# Shaping a helical minibinder against a DNA alkylation repair protein

The target is a bacterial DNA alkylation repair protein. Its site lies toward the C-terminal end of the chain shown, where a helical surface mixes glutamates with hydrophobic side chains and is bordered by loops.

Target sequence: MTKNEIIEYLNKISSDKFKNNVVKMGIPEENSIGVSTGDIRKLAKKLGVSQTLSNELWETGYHEAKLLSVLIADTTMINFTYIDKIMKDVLSWDLCDHVCKNLIINIPNYERFIFEWCDDSRIYYKRASYCLIATTVMHNKNLVPEEIDRYLDLIKSYSDDDRPHVKKAISWALREIGKKDFNYQEKAIILAYEFCESSSKNMVWIGKNALKELETLVSVEERGRLITSNSKMGKKNRLLV

Starting binder sequence: MDERALFRIAFNVFLHRVRRFRLNGDKNGLKETFKLFKKEYEVWKKAFKEYYKKYGDEEKLEAFEELKRKMEETEAAL

In silico complex, binder last:
């Protein structure tokens, strides 16, 4: 399918419901088609990998075309200059997280972005740093304690931020660190309580938000990470209080 | 960060450990948690007495003693 045929198809399957959701996230109406992420993923599987088509779709400016572009990108052809270019065009938290989880995480040495963006003045660059921390700790079984401790140091250093989508990402990264095991649950809880004692309302918010989940975590035999006690699997292991 | 804030953090971590080990059914973790809290309580009690002398916060010393009593009661109930 050509880029024009793809855009025509996305318009045919669009809905006002999904378009309103995209506009609500801050995407201009003229850049919103209104297609579910499930339908975008189905189309990406049909198209397969094509960096030429990925580039063409990104340049259309449509939110859904950018989501599709990321899924069909050839990560062997992507460099740091390309990532910086596309990050300038990220205007929503869902596209930010989508780029992190589906594109950046697959690029060799992507961890440098965590440290480069951890205090960036641009909202979705800083959010991406903490999204990458969260994604890394969820999926990289080879992380050593020193690397995780460095991520905790970034959270400790750069959490005084009043931008909601940054605060939410920081809380998310802290909670994912705390899910690794009971040692990291405790380290994350200690930092969250330190935030609750801060004079910064932003840090207090992050501490309180993270503690809601962190204080519920339990170990179950079927999982390699901690899970919430109110989940289906967590309830099977819960003792009456 | 002052001694009162540090104590609140340490106490909240202790309470979290108790809750976690109860939820997981970890009796050994509970026993070790109370053992560590008793040892650390004396360190915090000493530090808080020094803070009290400096800043005049008499009611907090009584709160330390009541906290120790509550923790001993909780341990005995396990």
């Amino acid at each position: 399918m050509t880029k024009n045929e793809i855009i025509e198809y996305l318009n045919k399957i669009s809905s006002d419901k999904f378009k309103n959701n995209v506009v609500k996230m801050g995407i201009p109406e003229e850049n919103s088609i209104g297609v579910s992420t499930g339908d975008i993923r189905k189309l990406a599987k049909k198209l397969g990998v094509s960096q030429t088509l990925s580039n063409e779709l990104w340049e259309t400016g449509y939110h859904e075309a950018k989501l599709l572009s990321v899924l069909i990108a050839d990560t062997t052809m992507i460099n740091f200059t390309y990532i910086d270019k596309i990050m300038k065009d990220v205007l929503s938290w869902d596209l930010c997280d989508h780029v992190c989880k589906n594109l950046i995480i697959n690029i060799p040495n992507y961890e440098r972005f965590i440290f480069e963006w951890c205090d960036d003045s641009r909202i979705y660059y800083k959010r991406a740093s903490y999204c990458l921390i969260a994604t890394t700790v969820m999926h990289n079984k080879n992380l050593v304690p020193e690397e995780i401790d460095r991520y905790l140091d970034l959270i400790k250093s750069y959490s005084d931020d009043d931008r909601p989508h940054v605060k939410k990402a920081i809380s998310w990264a802290l909670r994912e660190i705390g899910k690794k095991d009971f040692n990291y649950q405790e380290k994350a809880i200690i930092l969250a309580y330190e935030f609750c004692e801060s004079s910064s309302k932003n840090m207090v918010w992050i501490g309180k938000n993270a503690l809601k989940e962190l204080e519920t975590l339990v170990s179950v035999e079927e999982r390699g990470r901690l899970i919430t006690s109110n989940s289906k699997m967590g309830k099977k292991n819960r003792l009456l209080v | 960060m002052d001694e009162r804030a540090l104590f609140r953090i340490a106490f909240n971590v202790f309470l979290h450990r108790v809750r976690r080990f109860r939820l997981n059914g970890d009796k050994n973790g509970l026993k070790e948690t109370f053992k560590l809290f008793k040892k650390e309580y004396e360190v915090w009690k000493k530090a808080f007495k020094e803070y009290y002398k400096k800043y005049g916060d008499e009611e907090k010393l009584e709160a330390f003693e009541e906290l120790k009593r509550k923790m001993e009661e909780t341990e005995a109930a396990l």

The structures are computed, as is every verdict on whether binding rises, falls or holds; nothing is measured. The binder has 78 residues, so every residue numbered above that belongs to the target.

At the start, the binder lays helix 1 across the site. I9 rests on target Y193, E194 and E197, while R8 and R17 form salt bridges with target E197 and E186, respectively. Farther along, R20 meets target F182, and L23 and N24 reach target V218. Each candidate makes one or two substitutions in the running best and is compared with it.

## Along helix 1

The first candidate, R8Y with L23Y, shows a predicted loss in affinity. R8 gives up its salt bridge with target E197, and the tyrosine replacing it finds no lasting partner. Y23 keeps the leucine's contacts with target V218 and R238, adds S229 and hydrogen-bonds to the backbone of G234, while binder N24 loses V218. The missing charge pair may outweigh the gains, but the two substitutions are not tested separately.

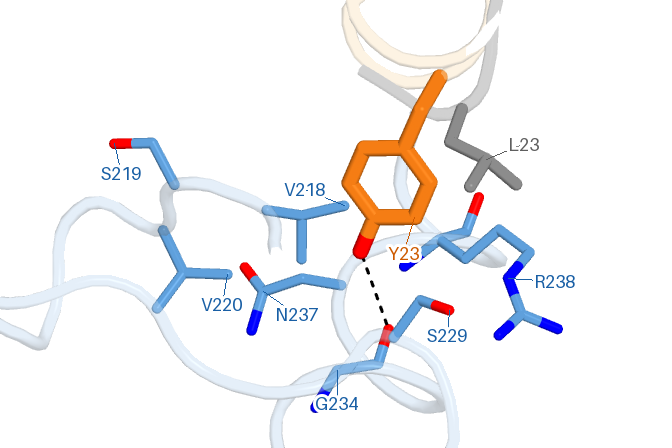
L23Y, with the old side chain in gray, the new one in orange and target residues, including V218, S229, G234 and R238, in blue. Only one of the repeated predictions is pictured each time, with dashes for its possible hydrogen bonds; only those that persist from model to model count as bonds in the text.

As for R20F, the binder is predicted to end up binding far worse. R20 lies against target F182, whereas the variant cannot be placed reliably on the target. An aromatic ring might seem a natural partner for F182, but arginine offers both a flexible stem for packing and a positive tip, which probably suits this acidic surface better.

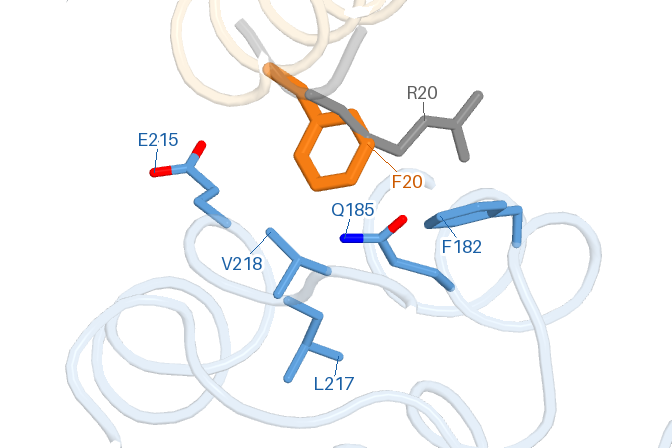
R20F, laid onto the earlier design's pose, near target F182, Q185 and E215.

If the binder undergoes L15F in helix 1 and L36E in helix 2, its complex is expected to form more readily. Neither position holds a steady contact with the target before or after, although binder R19 gains packing against target E215. The effect may be indirect, through how the helices sit together, and neither substitution can take sole credit. Both are carried forward in the new running best.

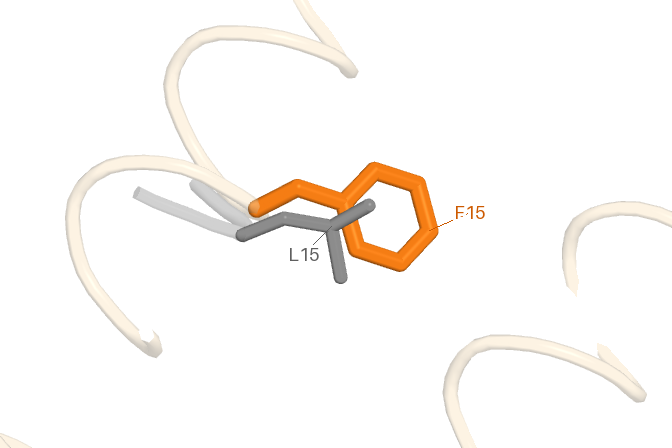
L15F, with no target residue near enough to be drawn.

## The end of helix 1 and the target's loops

For R19Y with R20Q, predicted binding moves sharply downward. In the running best, R19 packs against target E215 and forms a salt bridge with it, and R20 leans on F182. The variant has no dependable bound arrangement. Removing two positive charges beside target glutamates is a plausible cause, consistent with the result for R20F.

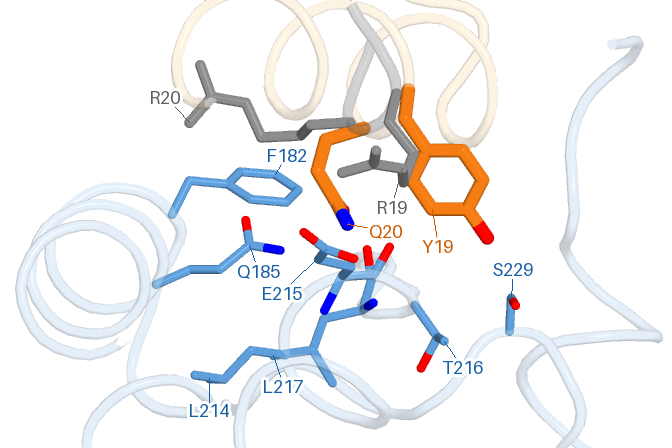
R19Y and R20Q, laid onto the earlier design's pose, near target F182, Q185 and E215.

Variant L23D, assessed against the target, shows a large computed loss in affinity. L23 sits against target T216 in the running best, and with aspartate the binder's placement becomes uncertain. A short, charged side chain is costly to shield from water, and nearby target E215 may also repel it.

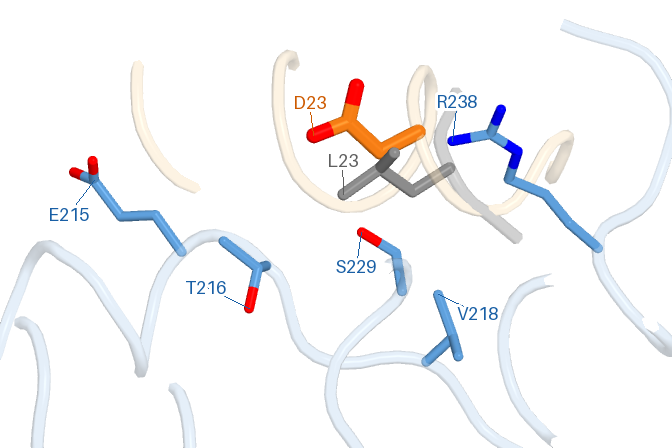
L23D, laid onto the earlier design's pose, near target E215, T216, V218 and R238.

With N24F, the modelled binder ends up binding far worse. N24 touches target F182 and V218 and hydrogen-bonds to the backbone of S219, while no trustworthy pose emerges for F24. Phenylalanine is much bulkier and its side chain cannot make that bond, which suggests that this spot suits a compact polar group.

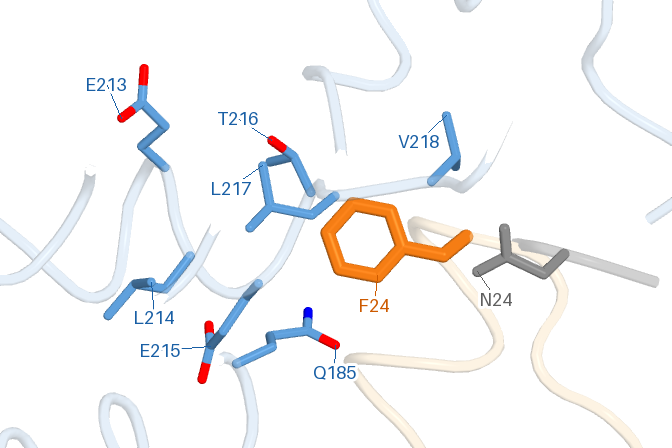
N24F, laid onto the earlier design's pose, near target Q185, L217 and V218.

## Helix 1 around target Y193

If the binder takes on N12S and R19H, the complex is predicted to form less readily. S12 still touches target Y193, as the asparagine does. H19 trades the arginine's packing and salt bridge with target E215 for a hydrogen bond to that residue's backbone. Elsewhere, R20 gains a salt bridge with target E186 and L23 gains contact with V218. The lost charge pair at position 19 is a likely cost, though serine may contribute.

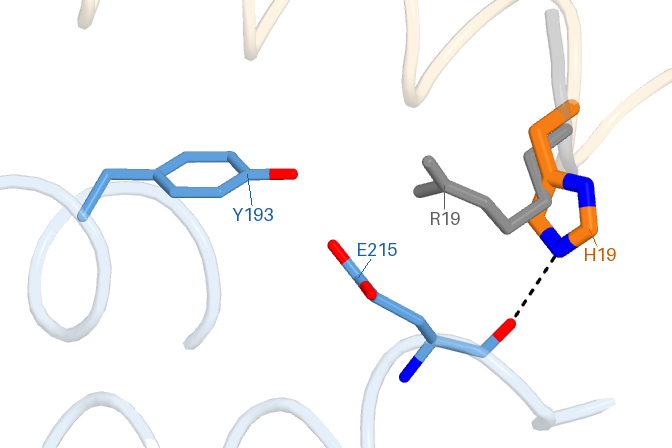
R19H beside target Y193 and E215.

For I9N, the direction of computed binding is steeply downward. I9 lies against target Y193, E194 and E197, and the asparagine variant settles into no reliable pose. Even glutamates offer nonpolar surface along their stems, so isoleucine probably covers a patch that a polar amide serves poorly.

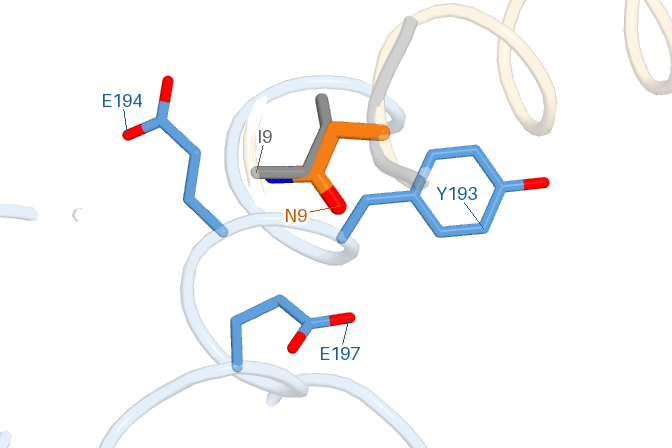
I9N beside target Y193, E194 and E197.

## The supporting helices and the start of helix 1

The candidate with K49E in helix 2 and A76K in helix 3 shows essentially no change in predicted affinity. Neither position engages the target with either side chain, which may be why the altered charges are tolerated. The substitutions are not kept.

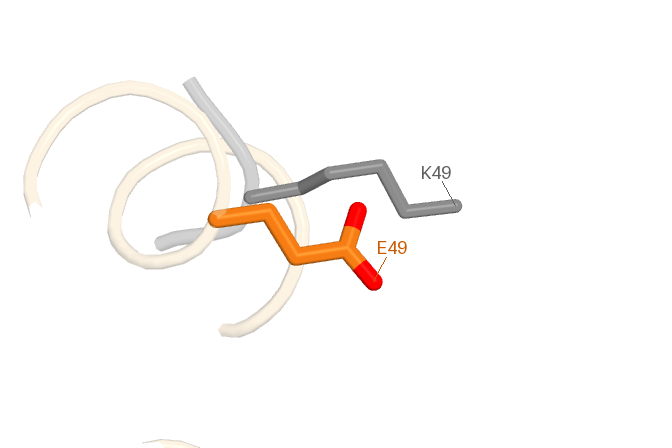
K49E, with no target residue within drawing range.

As for A5E with N12V, the binder is expected to bind far worse. In helix 1 of the running best, A5 touches target E197 and N12 touches Y193; the variant's position on the target is unresolved. E5 would put a negative charge next to E197, and valine is both nonpolar and a modest helix former. Either could be responsible.

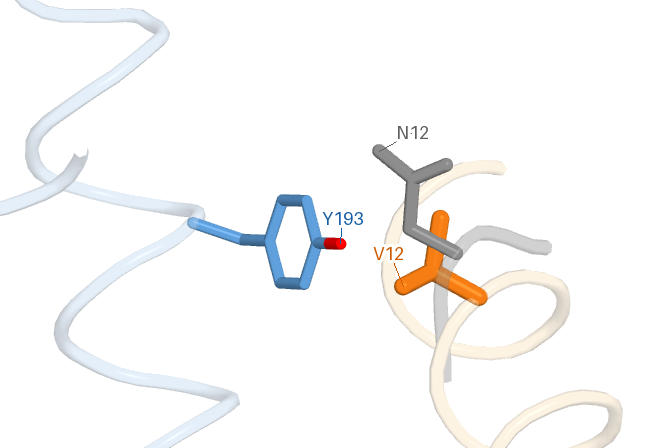
N12V beside target Y193.

If the binder undergoes K60L in helix 3, its complex is predicted to form far more readily. Neither lysine nor leucine makes a lasting target contact here. The gains appear on helix 1, where R8 adds packing against target E197, R20 forms a salt bridge with E186 and R22 meets L240. Leucine may settle the helical bundle and so present helix 1 better, although the contacts do not establish a mechanism. K60L joins L15F and L36E in the running best.

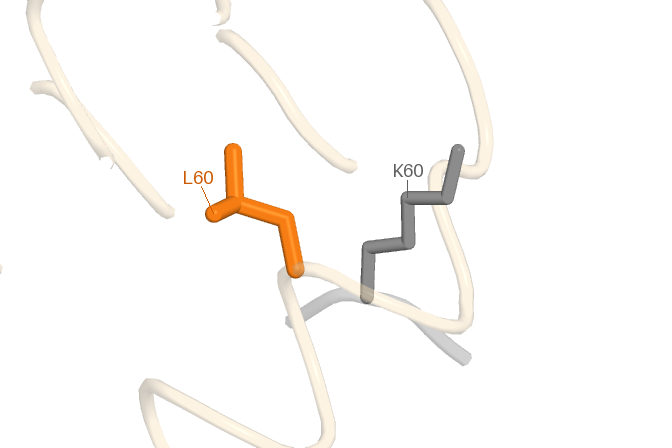
K60L, with the old binder laid onto the new pose and no target residue close enough to show.

## Around the turn between helices 1 and 2

For K27Q with L30I, predicted binding heads strongly downward. From the binder's loop, K27 rests on target S219 and hydrogen-bonds to the backbones of S219 and N237, while L30 in helix 2 lies against F182. Neither replacement keeps a steady contact. Binder N28 also leaves F182, and R8 and R22 lose their packing on E197 and L240. The turn seems to depend on lysine's reach, leucine's shape or both.

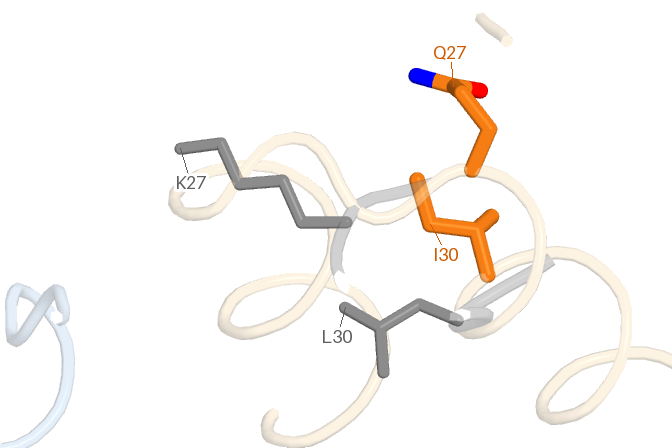
K27Q and L30I, with the old binder laid onto the new pose and no target residue near enough to appear.

The variant carrying H16Y and R19Y in helix 1 shows a large loss in modelled affinity. Y16 keeps the histidine's contacts with target Q185 and I189 and adds E186. Y19 still touches E215 but cannot form the salt bridge. The binder shifts, with R22 leaving target L240 and K27 leaving S219. The added bulk, the lost charge or both may pull it away from the loops.

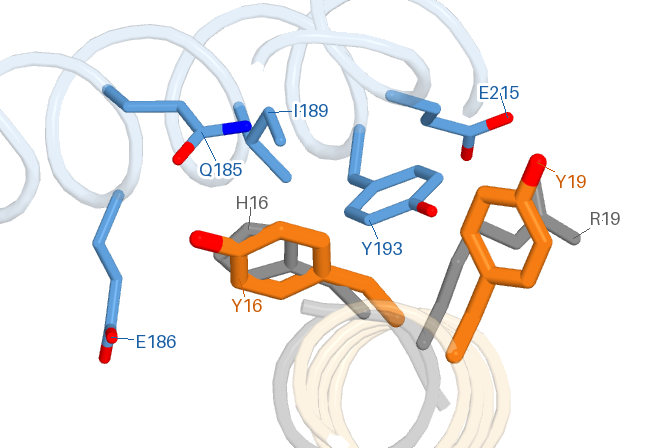
H16Y and R19Y among target Q185, E186, I189, Y193 and E215.

With L23F, the binder ends up binding far worse in the prediction. L23 packs against target T216 and shares a backbone-to-backbone hydrogen bond with L239; F23 lies on V218 and R238 instead. Packing is also lost between R19 and target E215, R22 and L240, and K27 and S219. Taken with the tyrosine and aspartate candidates, this suggests that position 23 suits a medium-sized aliphatic side chain.

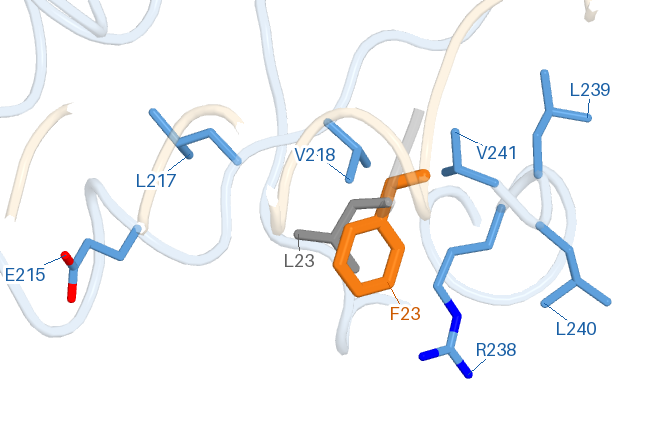
L23F among target E215, V218, R238, L239 and L240.

## Helices 2 and 3 beside the interface

If the binder receives K35E in helix 2 and A77L in helix 3, the complex is expected to form less readily. Neither position has a steady target partner before or after, yet R22 loses its packing on target L240 and K27 loses its hold on S219. The contacts do not explain how the effect travels there.

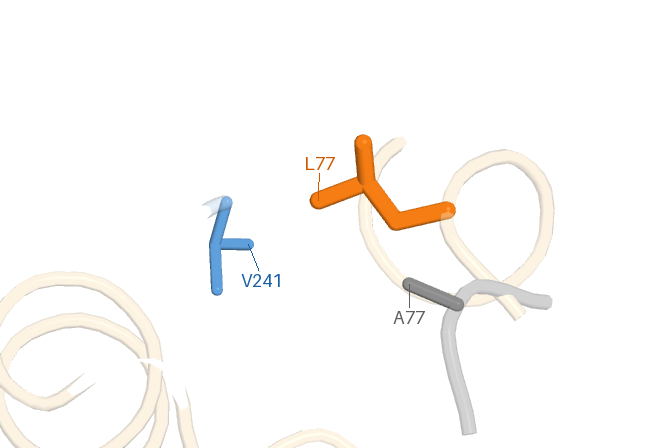
A77L near target V241.

## What the target wants from a binder

The best design overall carries L15F, L36E and K60L. It is predicted to bind far better than the start, and its interface is modelled with confidence.

Final binder sequence: MDERALFRIAFNVFFHRVRRFRLNGDKNGLKETFKEFKKEYEVWKKAFKEYYKKYGDEELLEAFEELKRKMEETEAAL

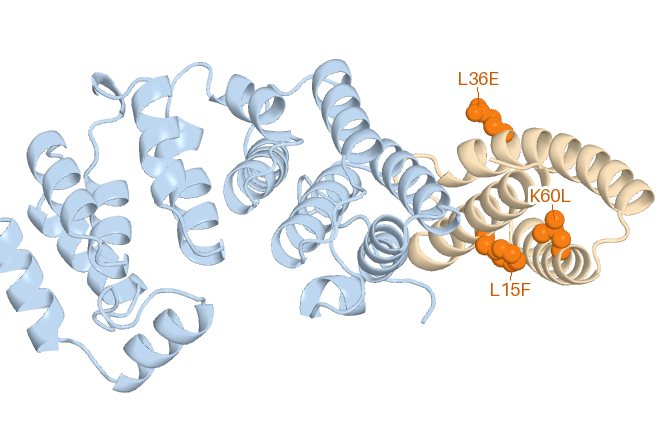
The whole final complex, with the target in pale blue, the binder in pale orange and the side chains changed by L15F, L36E and K60L as orange spheres.

The predictions favor a helix that answers the target's glutamates with arginines: R8 for E197, R17 and R20 for E186, and R19 for E215. Among these, only R20 is tested alone. Between the charges, they favor aliphatic packing, with I9 against target Y193 and its neighbors, and L23 against T216. Small A5, N12 and H16 fill out the face, though the evidence for them comes from paired substitutions, and V13 on target I190 is untested.

Around the turn, the predictions favor side chains that can hydrogen-bond to the target's backbone, a compact N24 and a long K27, with N28 and L30 resting on target F182. They disfavor aromatic replacements at binder positions 20, 23 and 24, a polar amide at 9 and an acid at 23, and every candidate that removes an interface arginine fares worse. The predicted gains all come from positions without steady target contacts, so the favored approach is to preserve the binding face and vary the residues that support it, checking that the contacts with the target's loops survive.